Substitutions in a minibinder directed at a response regulatory domain

A helical methionine, with an isoleucine, a valine and several arginines close by, marks the site examined here. It belongs to a response regulatory domain-containing protein from Actinomycetota, the target of a 92-residue minibinder. All structures are computed, and every outcome reflects a prediction about the interface rather than a measured affinity.

Target sequence: MRILLVADHPGDARVVENALVSEGHTVTTCNDRHGGPCRGIADLDECPLESAVDVAVIARSVNDRRGIGEMGAVCAARHRVGVVEIDPAEPGSRSIYDLTDEADQQIFQEYVNAVTEMLQPVLGDDPFEVSVTRRERDVQVWVKLGFSCSPIVVSSVADRARAGVRHYDRFAQVIDVSVVQPASC

Starting binder sequence: MSLYDVRKFLEEPDNRIALAAMPVAQKLSKKGVEVDFFYIMHMYLTYKQFGYSDEEIARKILKRFLPNYSEEEIEKMTKEVVEEIKEFKSLN

A model of the two together, with the target as the first chain:
């Protein structure tokens, strides 16, 4: 996986990075210089989150406070990249794949919640289901209506679903909405 | 934790100081720049940790987001923003 690693302590970062690299993952950091600002701030180059990142990992011991080194995790959360915590004392205690899947499930539910909130006023008590998938910055939305309606209503549903995604994820590039209706007999 | 809790991040006193970046974000907004306040807060907090003064930080941020403004215009805005930062800090 392509992992963004954030930490307040260089020793914690080193321990977790070594564990992740030994498992075959690609690890990047926001602060390639110890104690330095984010590369997107200091060097005005490419922010790591402008590239594909599968998960952000916080290397933090159980009782440590959240310092400025975790600002990269705030950035990851705002890009709707999953954020997971690894204790440097037990870096292999949980599968990074399992942690990432759990984080992604919560993010996908947040997309669903945002779309549902935008659709509720228009659809009222009429039944519908929302599902969302994402590949990098491309978001696919499926709205399954439990009823048939006019093309005008379908277009309105698609527009509102897209707005819901945009409200939750300002960094989404492509938002593709498919509205599915039951067949008329 | 699947989603990072930004509120817990800001509960730390050393991190909450970055809210003093609000006057910079407001100046940019008045100039029609749409910026994420947390990004401006991140820049402020990072530069503050490296020992830059509020004036130096304000100048750096304004220059980055207002590249078409002259040095004289940037300096004027920097001075205004620094006074607003001082007022913001005095209210705590």
């Amino acid at each position: 996986m392509r992992i963004l690693l954030v930490a307040d302590h260089p020793g914690d970062a080193r321990v977790v990075e070594n564990a992740l690299v030994s498992e075959g993952h690609t690890v990047t950091t926001c602060n390639d210089r110890h104690g330095g600002p984010c590369r997107g701030i200091a060097d005005l180059d490419e922010c790591p989150l402008e590239s594909a990142v599968d998960v952000a990992v916080i290397a933090r011991s159980v009782n440590d406070r959240r310092g400025i080194g975790e600002m990269g995790a705030v950035c990851a959360a705002r890009h709707r990249v999953g954020v997971v915590e690894i204790d440097p004392a037990e870096p292999g205690s949980r599968s990074i794949y399992d942690l990432t899947d759990e984080a992604d499930q919560q993010i996908f539910q947040e997309y669903v919640n945002a779309v549902t909130e935008m659709l509720q006023p228009v659809l009222g008590d009429d039944p519908f289901e929302v599902s969302v998938t994402r590949r990098e910055r491309d978001v696919q939305v499926w709205v399954k209506l439990g009823f048939s309606c006019s093309p005008i209503v379908v277009s309105s549903v698609a527009d509102r679903a897209r707005a819901g995604v945009r409200h939750y994820d300002r960094f989404a590039q492509v938002i593709d909405v498919s509205v599915v209706q039951p067949a008329s007999c | 934790m699947s989603l990072y809790d930004v509120r817990k991040f800001l509960e730390e006193p050393d991190n909450r100081i970055a809210l003093a970046a609000m006057p910079v974000a407001q100046k940019l907004s008045k100039k029609g720049v749409e910026v994420d306040f947390f990004y401006i807060m991140h820049m402020y907090l990072t530069y503050k940790q490296f020992g830059y003064s509020d004036e130096e930080i304000a100048r750096k941020i304004l220059k980055r987001f207002l590249p078409n403004y002259s040095e004289e215009e940037i300096e004027k805005m920097t001075k205004e923003v620094v006074e607003e930062i001082k007022e913001f800090k005095s209210l705590n």

In the starting model, binder Tyr4, Val6 and Phe9 gather around target Val74, while binder Glu12 forms a salt bridge with target Arg65. The binder's third helix lies across target Pro37, Ile41, Ile68, Met71 and Arg78. Each candidate is made from the running best, initially this starting design, and all substitutions are in the binder.

Asp14Glu is predicted to leave the binder about as potent as the running best. The substitution lengthens an acidic side chain in the second helix, but neither form keeps a steady contact with the target, which probably explains the indifference. Asp14 stays.

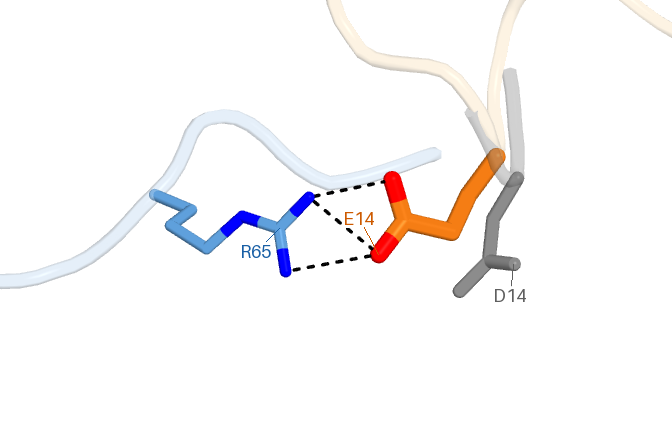
Asp14Glu near target Arg65, with the old side chain in gray, the new one in orange and the target in blue. In every panel, a dashed line is a polar contact in that particular model; the description keeps to bonds found in a majority of the models.

The pair Gln49Met + Ser90Lys roughly matches the running best in the predictions. In the third helix, Gln49 rests against target Ile68, and the less polar methionine reaches target Pro37 as well. Position 90, in the fifth helix, has no lasting contact in either form. The added contact brings no evident gain, and the pair is not kept.

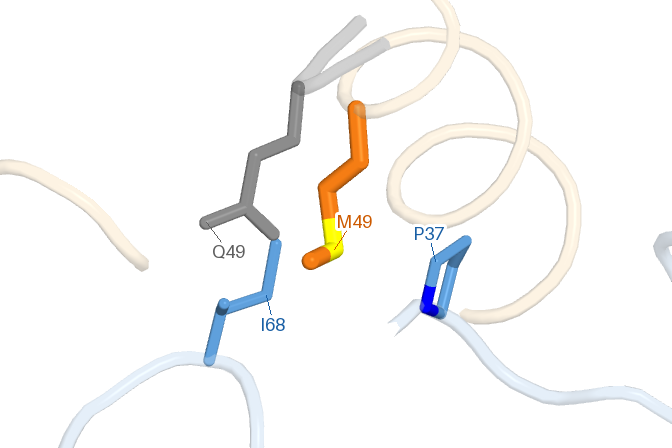
Gln49Met with target Pro37 and Ile68.

With Gln49Met alone, the binder is expected to bind much as before. Here methionine touches only target Ile68, as glutamine does, suggesting that the aliphatic part of either side chain can serve. The running best is unchanged.

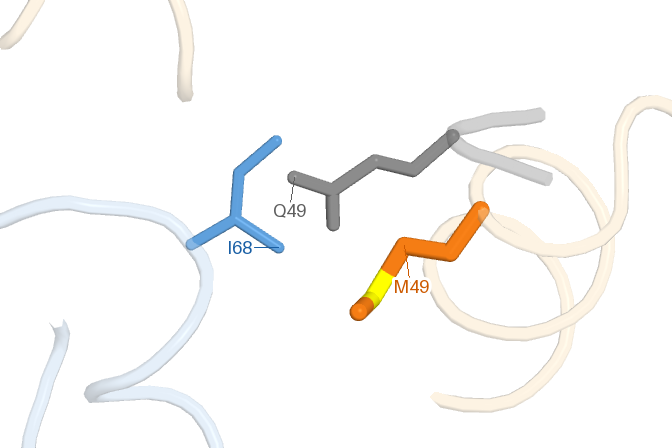
Gln49Met beside target Ile68.

Val81Ala has no appreciable effect on predicted binding. This fifth-helix position lies away from the target, so trimming its side chain removes nothing from the interface. Val81 is retained.

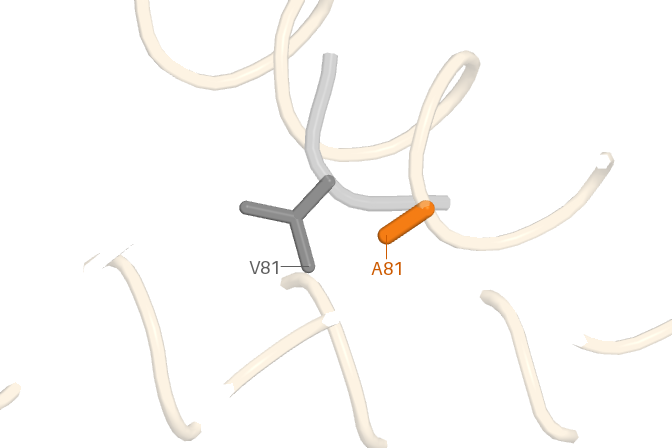
Val81Ala, with no target residue near enough to be drawn.

The binder bearing Leu45Ile is modelled to engage the target about as tightly as the running best does. Leu45, in the third helix, meets target Ile68, and its branched isomer adds target Met71. Both seem to suit this nonpolar patch, and leucine remains.

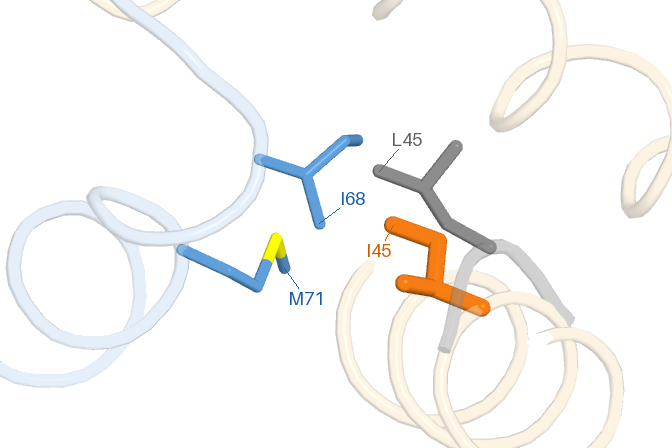
Leu45Ile with target Ile68 and Met71.

Owing to Pro13Gln + His42Tyr, the predicted complex weakens. Pro13, in the second helix, only grazes target Arg65, whereas His42, in the third, sits among target Cys38, Ile41, Met71 and Cys75. The candidate cannot be placed reliably on the target, so its contacts are unknown. A larger ring may crowd the space around position 42, but the loss of proline could also matter, and the two effects are not separated. Both substitutions are dropped.

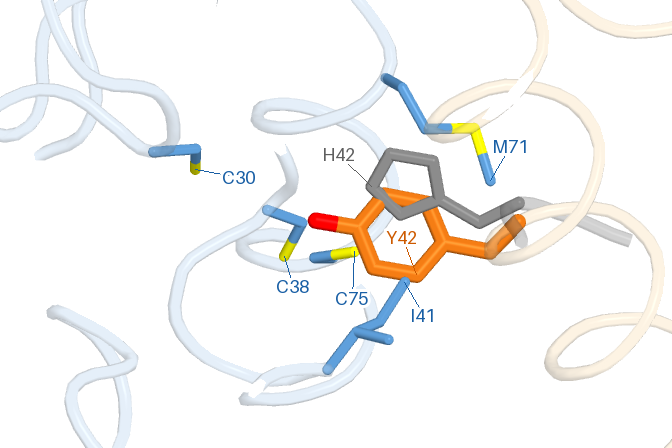
His42Tyr among target Cys30, Cys38, Ile41, Met71 and Cys75.

Tyr47Phe + Arg64His leaves the binder's computed potency about the same. The third-helix ring at position 47 lies against target Ile41 with or without its hydroxyl. In the fourth helix, Arg64 touches target Leu44, a contact that the shorter histidine gives up. Neither the hydroxyl nor that contact appears essential, and the pair is not adopted.

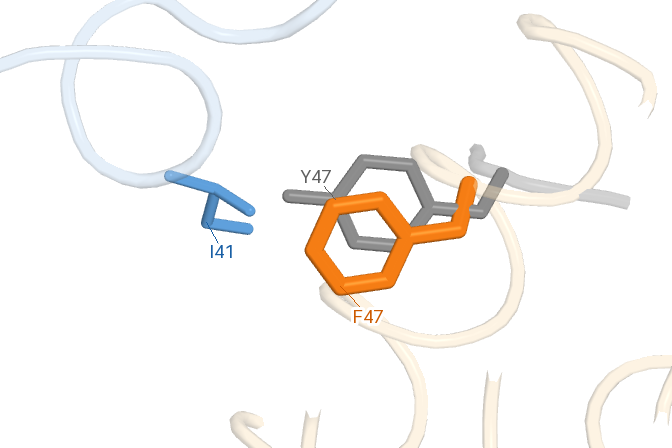
Tyr47Phe beside target Ile41.

The set Tyr39Phe + Tyr47Trp stands about level with the running best in predicted binding. Position 39, in the third helix, only brushes target Gly40 and Ile41 in either form. Tryptophan keeps the contact of Tyr47 with target Ile41, and binder Arg64 gains a hydrogen bond to that residue's backbone. Position 47 thus seems to accept aromatic rings of different sizes. The starting design remains the running best.

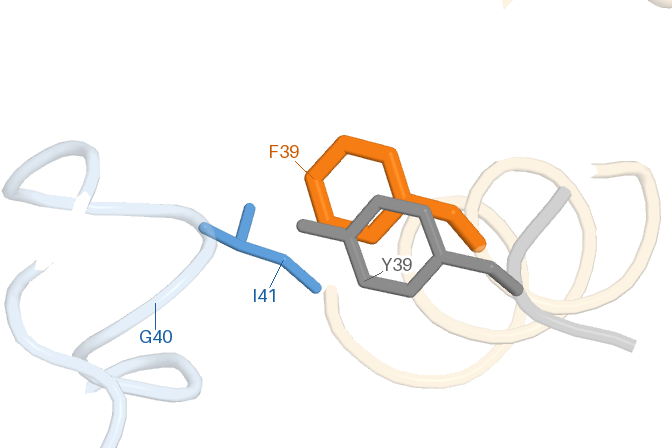
Tyr39Phe with target Gly40 and Ile41.

With Tyr4Arg, the binder is expected to bind less readily. From the N-terminal loop, Tyr4 nestles against target Ile58, Glu70, Ala73, Val74 and Val83 and forms a hydrogen bond with Glu70. The candidate yields no dependable bound arrangement. Although arginine could in principle pair with the glutamate, a flexible, charged chain is probably a poor replacement for a ring in such nonpolar surroundings. Tyr4 stays.

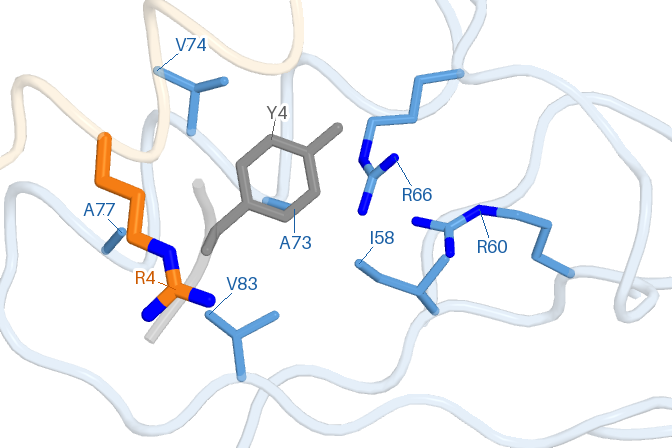
Tyr4Arg laid onto the earlier design's pose, with target Ile58, Arg60, Arg66, Ala73, Val74, Ala77 and Val83.

Phe9Gln weakens predicted binding. Phe9, in the first helix, covers target Met71 and Val74 and lies against target Arg66 and Glu70. With glutamine, the binder's placement becomes uncertain. The likely cost is the exchange of a broad hydrophobic face for an amide that needs hydrogen-bonding partners when buried. Phe9 is retained.

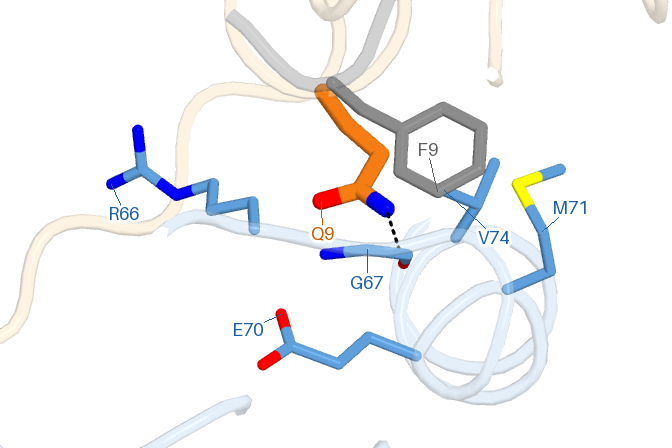
Phe9Gln with target Arg66, Gly67, Glu70, Met71 and Val74.

The binder bearing Val6Ile + Gln49Met is predicted to engage the target more tightly than the running best does. Position 6, in the first helix, still meets target Val74, and position 49 still meets target Ile68, while binder Met41 loses its contact with target Met71. These contacts do not explain the gain. Because Gln49Met alone makes little difference, the extra carbon of Ile6 plausibly contributes, either by itself or together with Met49. Both substitutions enter the running best.

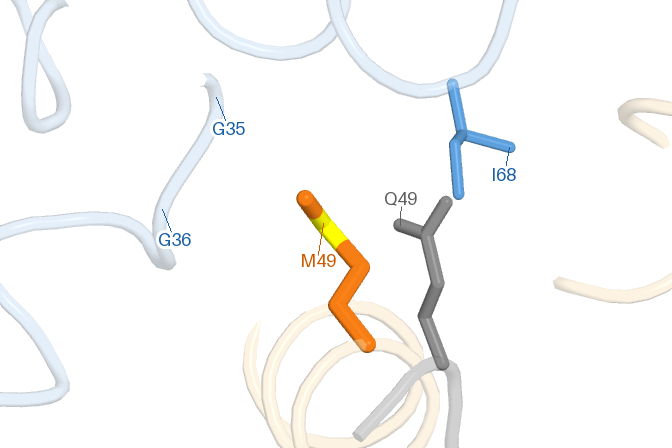
Gln49Met with target Gly35, Gly36 and Ile68.

Owing to Tyr4Val + Lys8Gln, the modelled complex weakens. In the running best, Tyr4 contacts target Ile58, Arg66, Ala73, Val74 and Val83 and hydrogen bonds to target Glu70, but valine retains only Val83. In the first helix, Lys8 lies against the similarly charged target Arg66, which glutamine scarcely reaches. Any relief of repulsion is apparently outweighed. Loss of the tyrosine is the likelier cause, in keeping with Tyr4Arg, although neither substitution is isolated here. The pair is discarded.

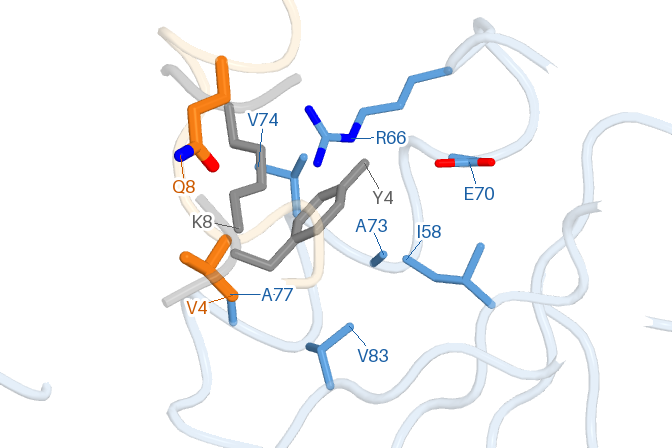
Tyr4Val + Lys8Gln with target Ile58, Arg66, Glu70, Ala73, Val74, Ala77 and Val83.

Thr46Tyr is predicted to render the binder less potent than the running best. Thr46, in the third helix, sits against target Pro37 and Ile41, and tyrosine extends to target Gly36 as well. Elsewhere, binder Leu3, Phe9 and Met41 pick up target Glu110, Arg66 and Met71, respectively, and the charge of binder Lys8 is no longer close to target Arg66. These seemingly favorable changes do not account for the decline, though the ring may be too bulky for this spot. Thr46 stays.

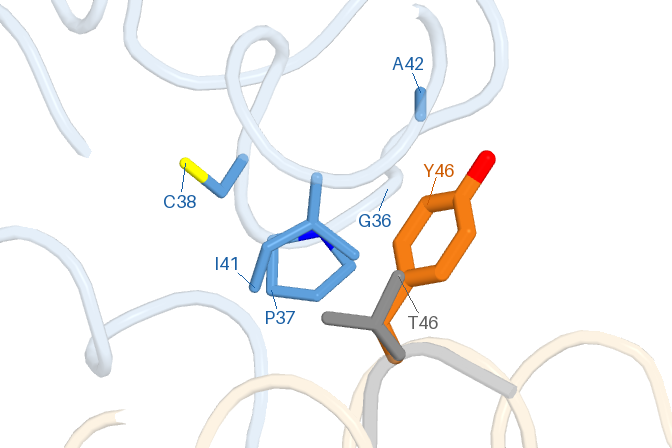
Thr46Tyr with target Gly36, Pro37, Cys38, Ile41 and Ala42.

The Phe50Met candidate outperforms the running best in predicted binding. Late in the third helix, Phe50 touches only target Pro37. Methionine keeps that contact and adds target Ala42, while binder Met49 now also reaches Pro37. A flexible nonpolar chain may follow this surface more closely than a rigid ring can. Met50 is carried forward.

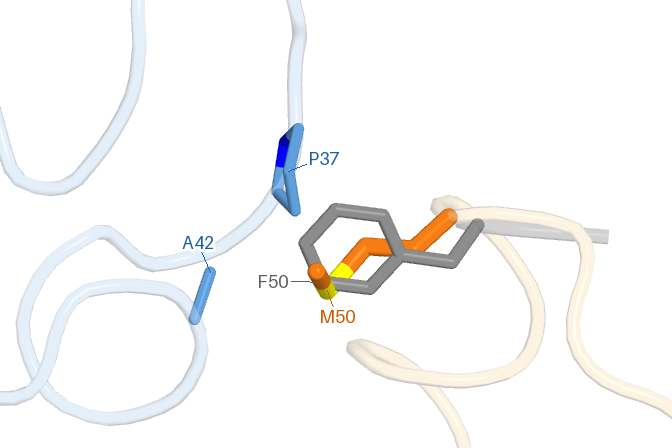
Phe50Met with target Pro37 and Ala42.

With Phe38Ala, the binder is expected to bind more readily. Phe38, early in the third helix, leans on target Arg78, whereas alanine meets target Val74. The N-terminal contacts also shift: binder Leu3 trades target Gln106 for Ala77, binder Tyr4 leaves target Arg66 and Val83 and settles against Glu70, and binder Phe9 gains target Arg66. Removing the ring may let the binder seat itself better along this target helix. Ala38 joins the running best.

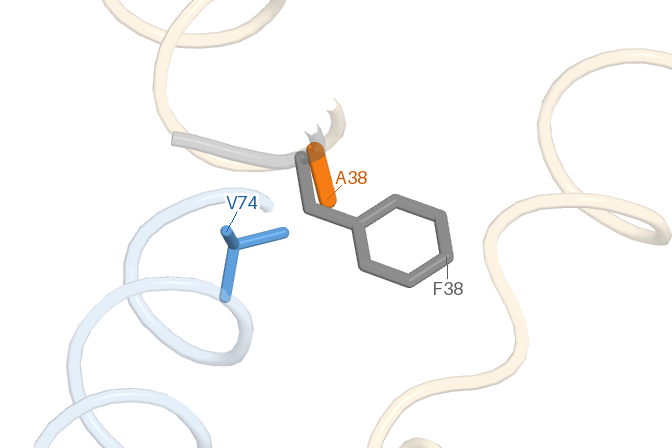
Phe38Ala beside target Val74, with the old binder laid onto the new pose.

Pro13Tyr + Thr46Ile greatly weakens predicted binding. In the running best, Pro13 has no steady target contact and Thr46 rests on target Ile41. No trustworthy placement emerges for the candidate. A larger residue at position 46 may again fit poorly, but both candidates that replace Pro13 also fare worse, so the loss cannot be assigned to either substitution. Neither is kept.

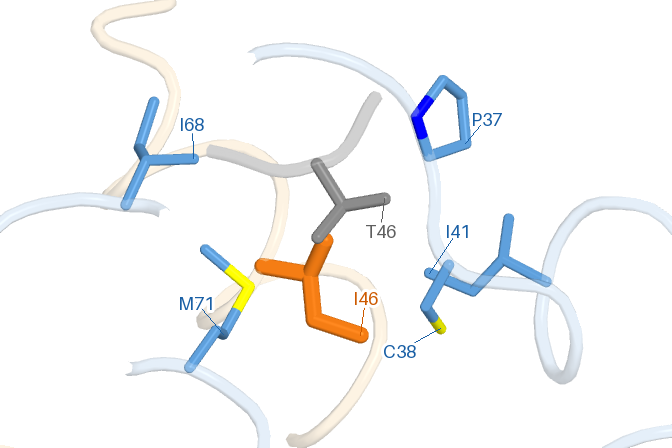
Thr46Ile with target Pro37, Cys38, Ile41, Ile68 and Met71.

The best design overall carries Val6Ile + Phe38Ala + Gln49Met + Phe50Met. It ranks far above the starting design in the predictions, and its interface is modelled with confidence.

Final binder sequence: MSLYDIRKFLEEPDNRIALAAMPVAQKLSKKGVEVDFAYIMHMYLTYKMMGYSDEEIARKILKRFLPNYSEEEIEKMTKEVVEEIKEFKSLN

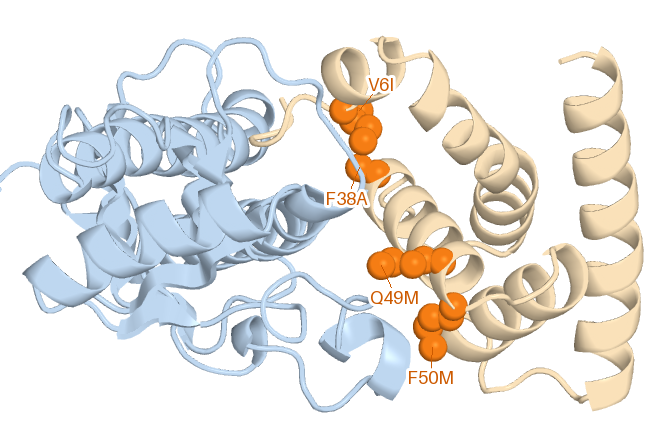
The whole final complex, with the target in pale blue, the binder in pale orange and the side chains that differ from the start as orange spheres.

The predictions favor a binder that presents aromatic side chains to the target helix bearing Met71. In the final model, binder Tyr4 covers target Ile58, Ala73 and Val74 and hydrogen bonds to Glu70, while binder Phe9 lies on target Arg66, Gly67 and Met71. Binder His42 fits among target Cys38, Ile41 and Met71 and forms a hydrogen bond to the Met71 backbone. Binder Glu12 pairs with target Arg65, and binder Asn15 bonds to the backbone of target Arg66, although no candidate tests these polar links.

Along the binder's third helix, the predictions favor a small alanine at 38, a compact threonine at 46 and a flexible methionine at 50, the last facing target Pro37 and Ala42. Position 45 accepts leucine or isoleucine, and position 47 accepts each aromatic residue tried. Binder Ile6 and Met49 are favored as a pair, though Ile6 is not among the final contacts. The predictions disfavor arginine at 4, glutamine at 9 and tyrosine at 46. Shrinking Tyr4, replacing Pro13, enlarging His42 and placing isoleucine at 46 are also suspect, on the weaker evidence of paired substitutions. Across this site, the fit of a side chain appears to matter more than its bulk or the number of residues it touches.